# Designing a nanobody against a HIT domain protein

The target is a HIT domain-containing protein from an Actinomycetes bacterium.

Target sequence: MPDECLFCKLVREGEHVGKTDGFVAIRDANPKAETHLLVLPERHVDTFRDVAAFPPHEAKRMLDFVAETARDAGLSDYRVVVNVGERAGQTIFHLHWHVLGGRVSGMPV

Starting nanobody, numbered sequentially rather than by an antibody scheme: QVQLVETGGGLVQPGGSLRLSCTASGFTIRHAQVTWYRQAPGKQRELVAVISRNGGRTNYTDSVRGRFTISRDNTKNMVYLQMNSLKPEDTAVYYCNVYPLVSWGQGTQVTVSS

All structures here are computed rather than measured, as is every verdict on whether a change strengthens, weakens or maintains binding.

## 1. Q33E, R53H and P100A

The first candidate swaps Q33E in the binder's CDR1, R53H in CDR2 and P100A in CDR3, and its predicted affinity is higher than that of the start. Alanine rests against target F7, whereas proline only grazed the target's D28–N30 loop and T91. E33 keeps the backbone hydrogen bond to target T91. H53 stays against target F93 but gives up arginine's salt bridge to D46 and bond to E86. The new nonpolar contact may help, though the swaps share the credit. This candidate becomes the template, the best design so far and the basis for further swaps.

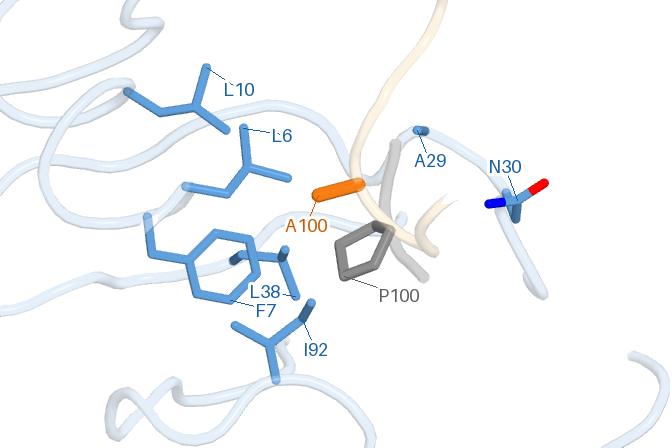
P100A near target L6, F7, L10 and I92, with the old side chain gray, the new one orange and target residues blue. Each close-up shows one of several predicted models, with close polar atoms joined by dashes; the discussion ignores those that don't recur across predictions.

## 2. T28D, S52A and R57H

With T28D in CDR1 and S52A and R57H in CDR2, the candidate underperforms in silico. It cannot be placed reliably on the target, so only the template's contacts offer clues. Aspartate would put a negative charge beside the target's acidic D3 and E4, and alanine lacks the hydroxyl that bonds to target E86. Histidine would also alter the contact with target E86 and R87. The template stays.

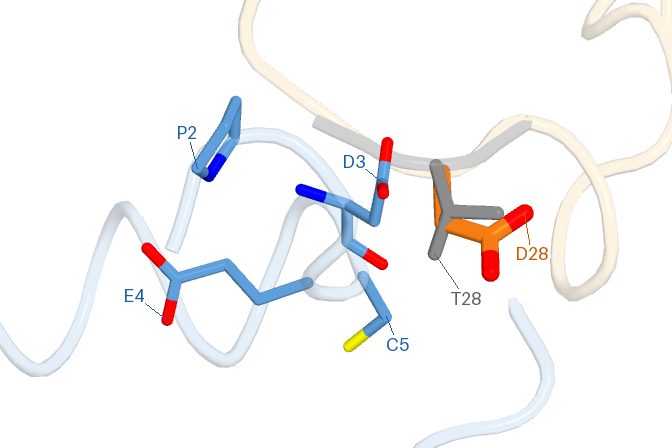
T28D beside target P2, D3, E4 and C5.

## 3. N54S and A100G

Predicted affinity is higher when N54S in CDR2 accompanies A100G in CDR3. Serine just reaches target E86, where asparagine had no lasting contact. Glycine trades alanine's contact with target F7 for glancing ones in the same area, while binder Y99 gains contact with target I92. These small shifts do not clearly explain the gain. Both swaps enter the template.

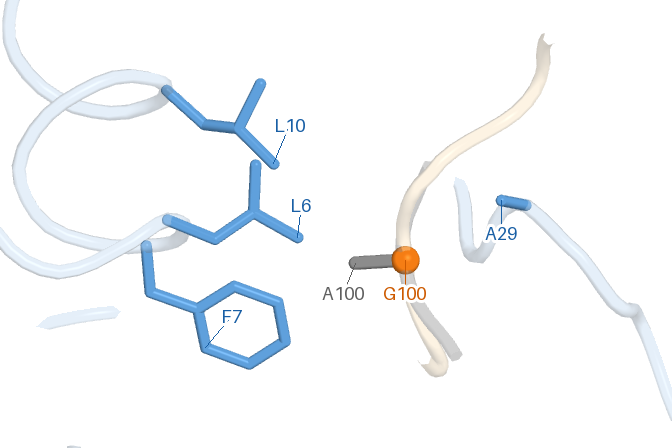
A100G facing target L6, F7, L10 and A29.

## 4. Y99F and G100E

Two neighboring CDR3 swaps, Y99F and G100E, give a far lower predicted affinity. The modelled complex is too uncertain to read. In the template, Y99 hydrogen-bonds to target D28, which phenylalanine's side chain cannot do. Glutamate at 100 would bring bulk and charge toward the target's nonpolar L6, F7 and L10, a plausible liability. Neither swap is kept.

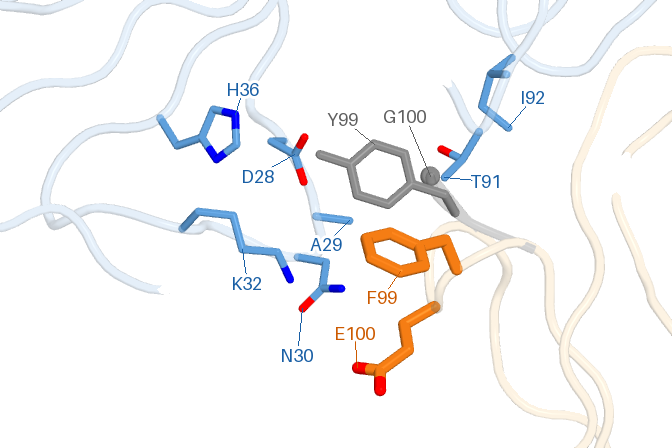
Y99F and G100E near target D28, N30, K32, T91 and I92.

## 5. H31Y and R57L

This candidate combines H31Y in CDR1 with R57L in CDR2 and outperforms the template in silico. Like histidine, tyrosine lies against target C5, H44 and F93 and shares a backbone hydrogen bond with F93. Leucine still covers target E86 and R87, giving up arginine's salt bridge to the former but removing a positive charge beside the latter. Binder S54 also gains a hydrogen bond to E86. Less repulsion and a larger ring may both contribute, and the pair is carried forward.

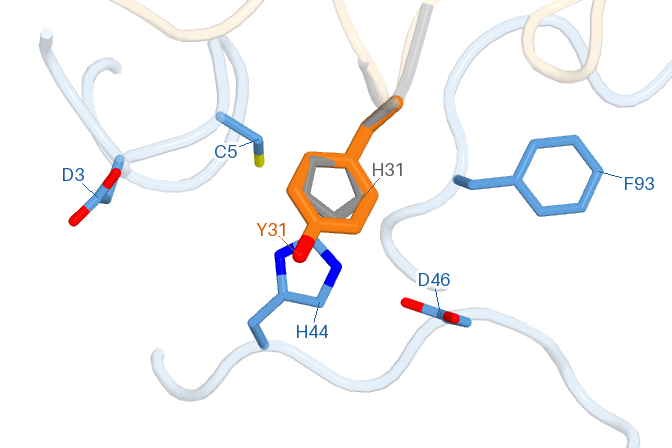
H31Y among target C5, H44, D46 and F93.

## 6. T28P and S52Y

Pairing T28P in CDR1 with S52Y in CDR2 makes predicted affinity much lower. No dependable binding position emerges. Proline has no amide hydrogen and restricts the chain, so it could upset the backbone bond between binder position 28 and target E4. Tyrosine may be too large for the spot where serine bonds to target E86. The template is retained.

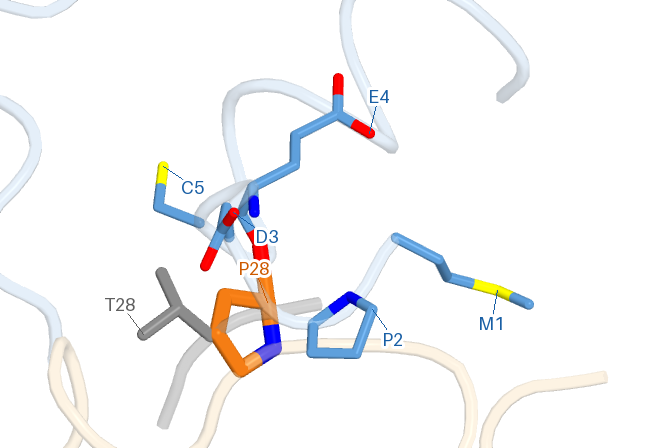
T28P beside the target's M1–C5 segment.

## 7. T28M and E33H

The CDR1 swaps T28M and E33H underperform in silico. Methionine preserves threonine's contacts with target D3 and E4, and histidine keeps the backbone bond to target T91 while also reaching E86. Over in CDR3, however, binder Y99 loses its hold on target F7 and D28. The cost may therefore be indirect, and both swaps are dropped.

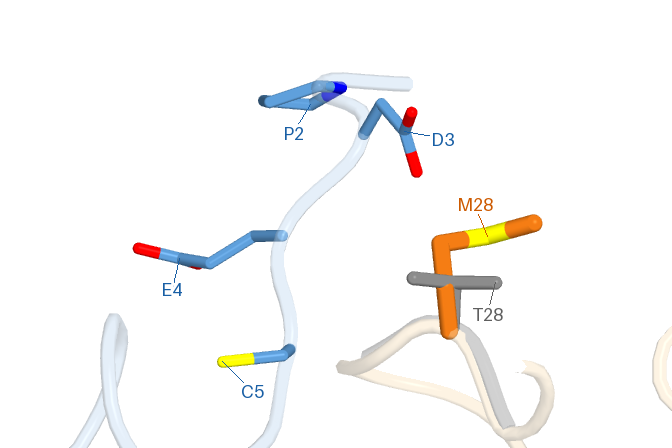
T28M next to target P2, D3, E4 and C5.

## 8. Y31H and G100V

Predicted affinity is lower with Y31H in CDR1 and G100V in CDR3. Histidine touches the same target residues as tyrosine. Valine makes firmer contact than glycine with target L6 and F7, but binder Y99 loses F7 and I92, even as it gains a backbone bond to target N30. The branched side chain may crowd its neighbor, or the smaller ring at 31 may fit less well. The template stands.

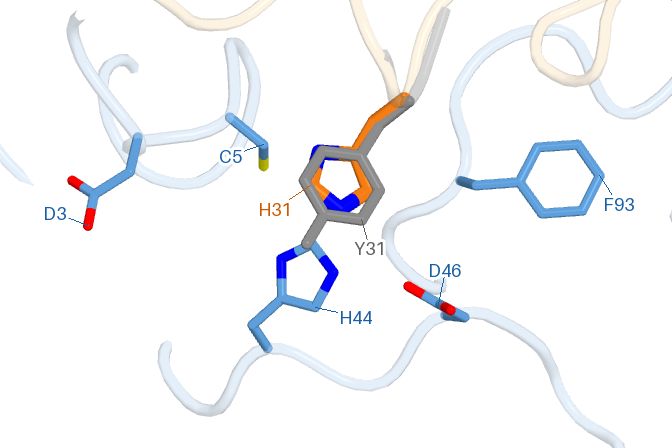
Y31H near target C5, H44, D46 and F93.

## 9. Y99E and G100A

Swapping Y99E and G100A in CDR3 yields a higher predicted affinity. Tyrosine's contacts with target F7, D28 and I92 disappear. In their place, glutamate forms a salt bridge with target K32 and a hydrogen bond to T91, while its backbone bonds to N30. Alanine nestles against target L6, F7 and I92, and binder L101 meets L6. The loop appears to divide the work, with 99 serving the polar groups and 100 the nonpolar patch. This candidate is the new template.

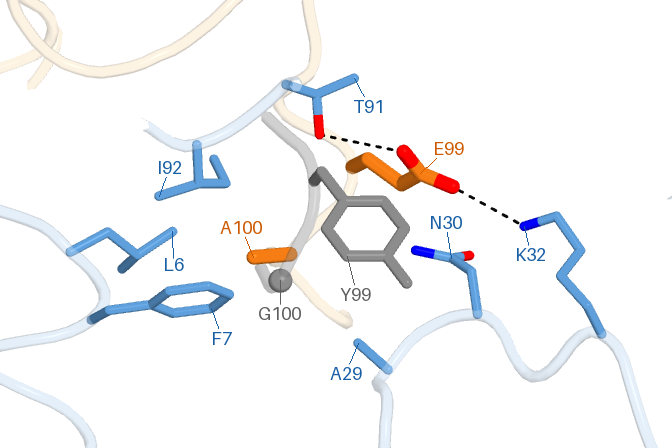
Y99E and G100A with target L6, F7, N30, K32, T91 and I92.

## 10. E33M and S54K

A candidate carrying E33M in CDR1 and S54K in CDR2 underperforms in silico. Methionine reproduces glutamate's contacts with target T91. Lysine might seem a natural partner for target E86, yet it only brushes that residue, and serine's hydrogen bond is lost. A short hydroxyl side chain may suit this spot better than a long, flexible cation. The swaps are not adopted.

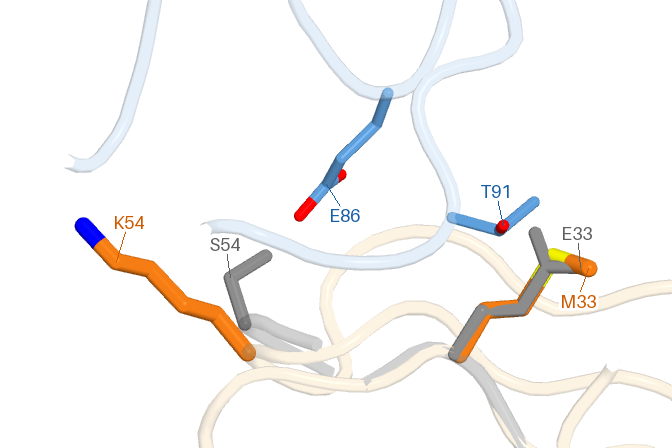
E33M and S54K near target E86 and T91.

## 11. H53R and L57Y

Predicted affinity is far lower after the CDR2 swaps H53R and L57Y. Arginine remains against target F93 but lacks the hydrogen bond that H53 makes to E86 in this template. Tyrosine finds no stable contact where leucine covered target E86 and R87. Both swaps thus loosen the modelled grip around E86, which probably explains the decline. The template is unchanged.

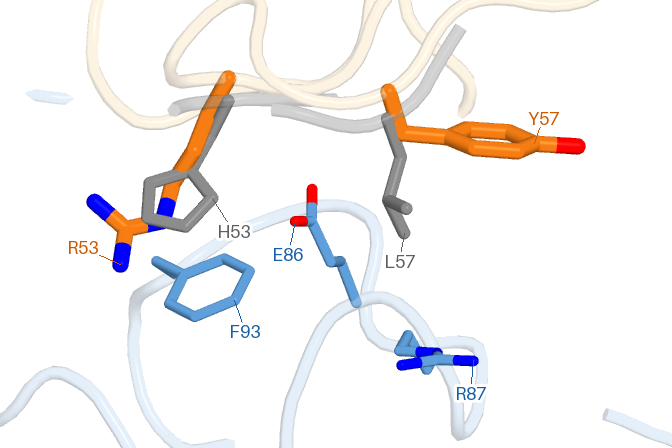
H53R and L57Y with target E86, R87 and F93.

## 12. E33Q, L57R and E99A

One swap in each CDR, E33Q, L57R and E99A, leaves predicted affinity lower. Glutamine keeps the contacts with target T91. Alanine retains the backbone bond to target N30 but cannot supply glutamate's salt bridge to K32 or hydrogen bond to T91. Arginine again sets a positive charge near target R87. Poorer charge matching is a likely cause, and all three swaps are discarded.

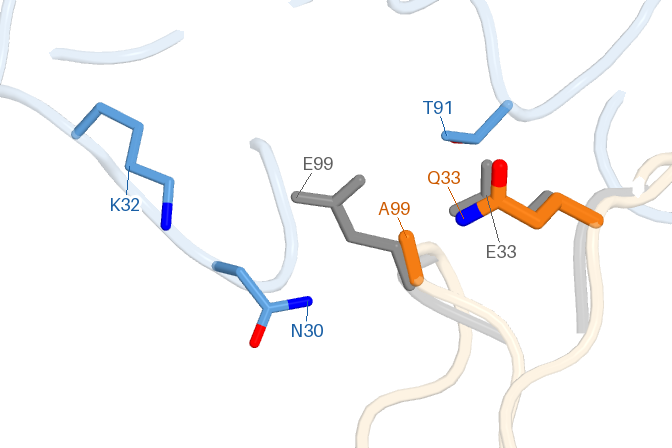
E99A and E33Q near target N30, K32 and T91.

## 13. E33Q and H53R

Restoring two starting residues, through E33Q in CDR1 and H53R in CDR2, gives a candidate that underperforms in silico. Glutamine holds target T91 as before, while arginine again misses histidine's bond to target E86. CDR3 shifts too: binder V98 gains target L6 and I92, but E99 loses its salt bridge to K32 and A100 leaves F7. The lost interactions seem to outweigh the new ones. The template keeps E33 and H53.

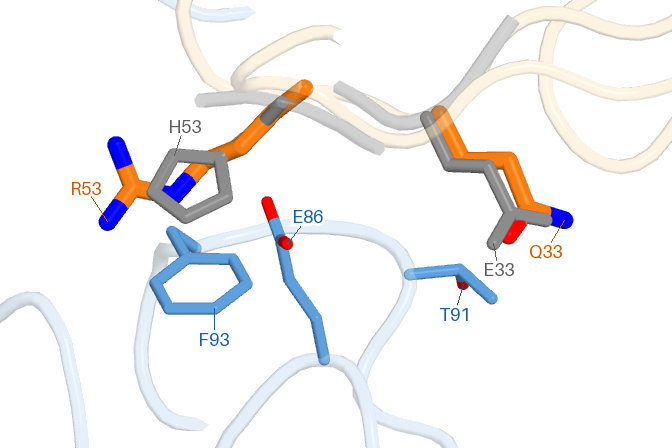
H53R and E33Q beside target E86, T91 and F93.

## 14. Y31R and A100V

With Y31R in CDR1 and A100V in CDR3, predicted affinity is much lower. Arginine keeps tyrosine's contacts and adds a hydrogen bond to target H44 and a salt bridge to D46. Valine touches target L6, F7 and I92, just as alanine does. The contacts do not account for the drop, although both candidates with V100 fare poorly, which suggests limited room there. Neither swap is carried forward.

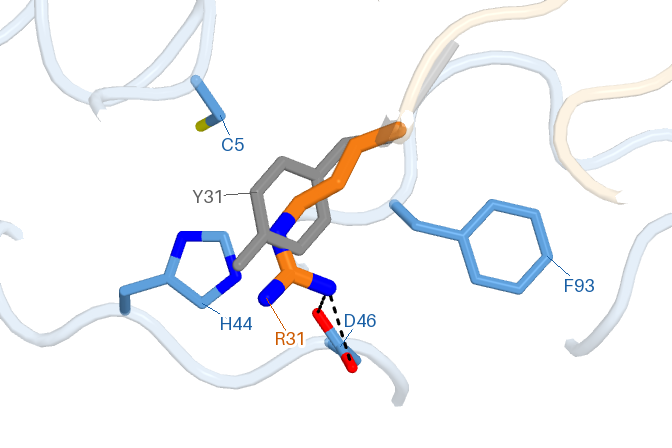
Y31R among target C5, H44, D46 and F93.

## 15. E33I and L57V

The candidate with E33I in CDR1 and L57V in CDR2 underperforms by a wide margin in silico. Isoleucine extends the contact from target T91 to E86 and F93, but the shorter valine loses R87 and scarcely reaches E86. Binder S52 and S54 both lose their hydrogen bonds to E86. Placing a nonpolar group beside a carboxylate while removing its polar partners is probably costly. The template remains.

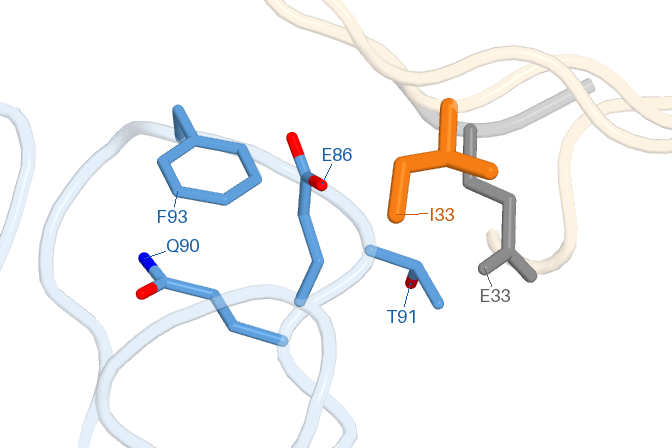
E33I near target E86, Q90, T91 and F93.

## 16. F27K and A100W

F27K in CDR1 together with A100W in CDR3 sends predicted affinity far lower. The prediction settles on no trustworthy arrangement of the two proteins. In the template, both positions touch target L6. Lysine would replace an aromatic contact with a charged side chain, and tryptophan would probably overfill the space that alanine occupies by target F7 and I92. Both are set aside.

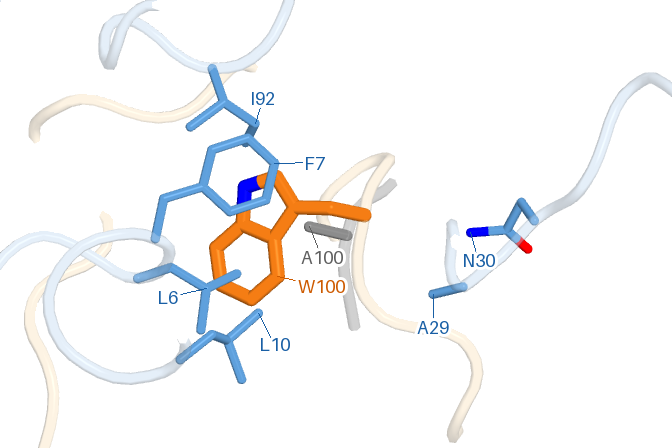
A100W laid onto the template's pose, near target L6, F7, L10 and I92.

## 17. S52D and L57M

Predicted affinity is substantially lower for the CDR2 pair S52D and L57M. Methionine preserves leucine's contacts with target E86 and R87. Aspartate replaces serine's hydrogen bond to E86 with a negative charge right beside it, and binder S54 loses its bond as well. Repulsion is the likelier explanation, though the swaps are not tested separately. The template stays as it is.

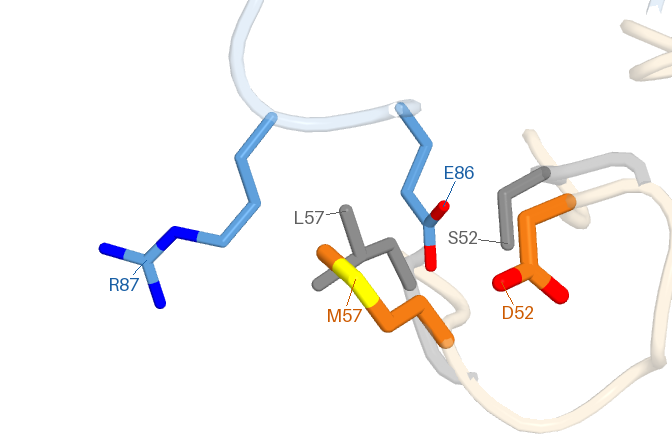
L57M and S52D beside target E86 and R87.

## 18. Y31T and L57W

Combining Y31T in CDR1 with L57W in CDR2 produces a candidate that underperforms in silico. Threonine keeps target C5 and F93, including the backbone bond, but no longer reaches H44. Tryptophan, despite its size, only skims target E86 and R87. Position 31 seems to benefit from reach, whereas a large ring appears to sit poorly at 57. The template keeps Y31 and L57.

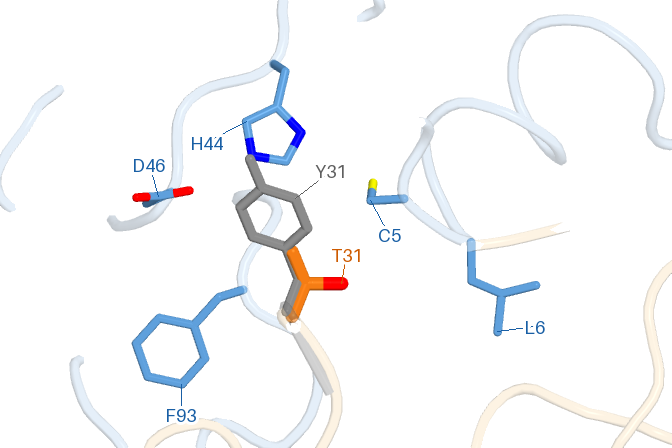
Y31T near target C5, L6, H44, D46 and F93.

## 19. G26V, F27L and L57R

The swaps G26V and F27L in CDR1, with L57R in CDR2, result in far lower predicted affinity. Valine grazes target P2 but loses glycine's light touch on K9. Leucine still meets target L6, and arginine contacts E86 but not R87. Binder L101 and V102 gain contacts, yet framework V2 leaves target L6 and E99 loses its salt bridge to K32. These scattered changes suggest that the binder sits differently. None of the swaps is kept.

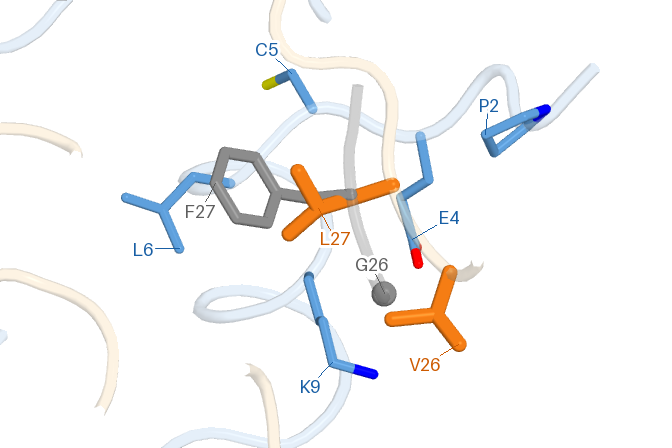
F27L and G26V near target P2, E4, C5, L6 and K9.

## The resulting design

The best design overall is candidate 9, which differs from the start by H31Y, Q33E, R53H, N54S, R57L, Y99E and P100A. Its predicted affinity is far higher than that of the start, and its interface is modelled with confidence.

Final sequence: QVQLVETGGGLVQPGGSLRLSCTASGFTIRYAEVTWYRQAPGKQRELVAVISHSGGLTNYTDSVRGRFTISRDNTKNMVYLQMNSLKPEDTAVYYCNVEALVSWGQGTQVTVSS

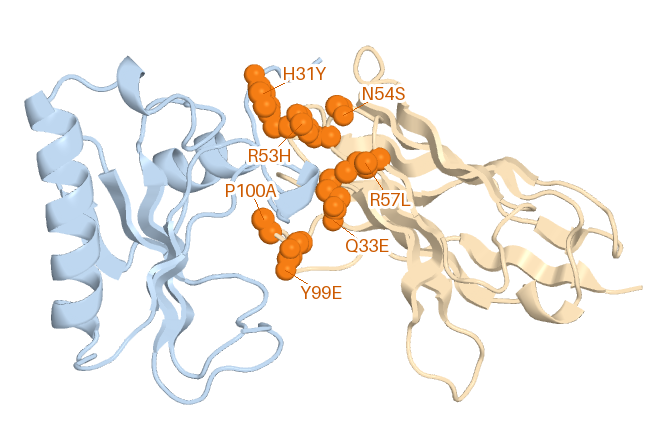
The whole final complex, with the target pale blue, the binder pale orange and side chains that differ from the start as orange spheres.

## What the target wants from a binder

Every candidate changes several residues, so preferences at single positions are inferences. Around the target's helical L6 and F7, the predictions favor nonpolar contacts from binder V2, F27, L101 and a small residue at 100, with alanine in the best design. Next door, they favor glutamate at 99, paired with target K32 and T91.

CDR1 anchors its backbone to target E4, F93 and T91 through positions 28, 31 and 33. The favored side chains are threonine at 28, tyrosine at 31 against target C5, H44 and F93, and glutamate at 33, although the contacts do not explain that last preference. In CDR2, the predictions favor compact hydrogen-bond donors around target E86, namely S52, H53 and S54, with an uncharged leucine at 57 across E86 and R87.

The predictions argue against bulk or charge at 100, proline or aspartate at 28, large rings at 57, and swaps that strip target E86 of its hydrogen bonds. Like charges at close range, such as D52 by target E86 or R57 by target R87, are also best avoided. An added contact, even a salt bridge, does not by itself ensure higher predicted affinity.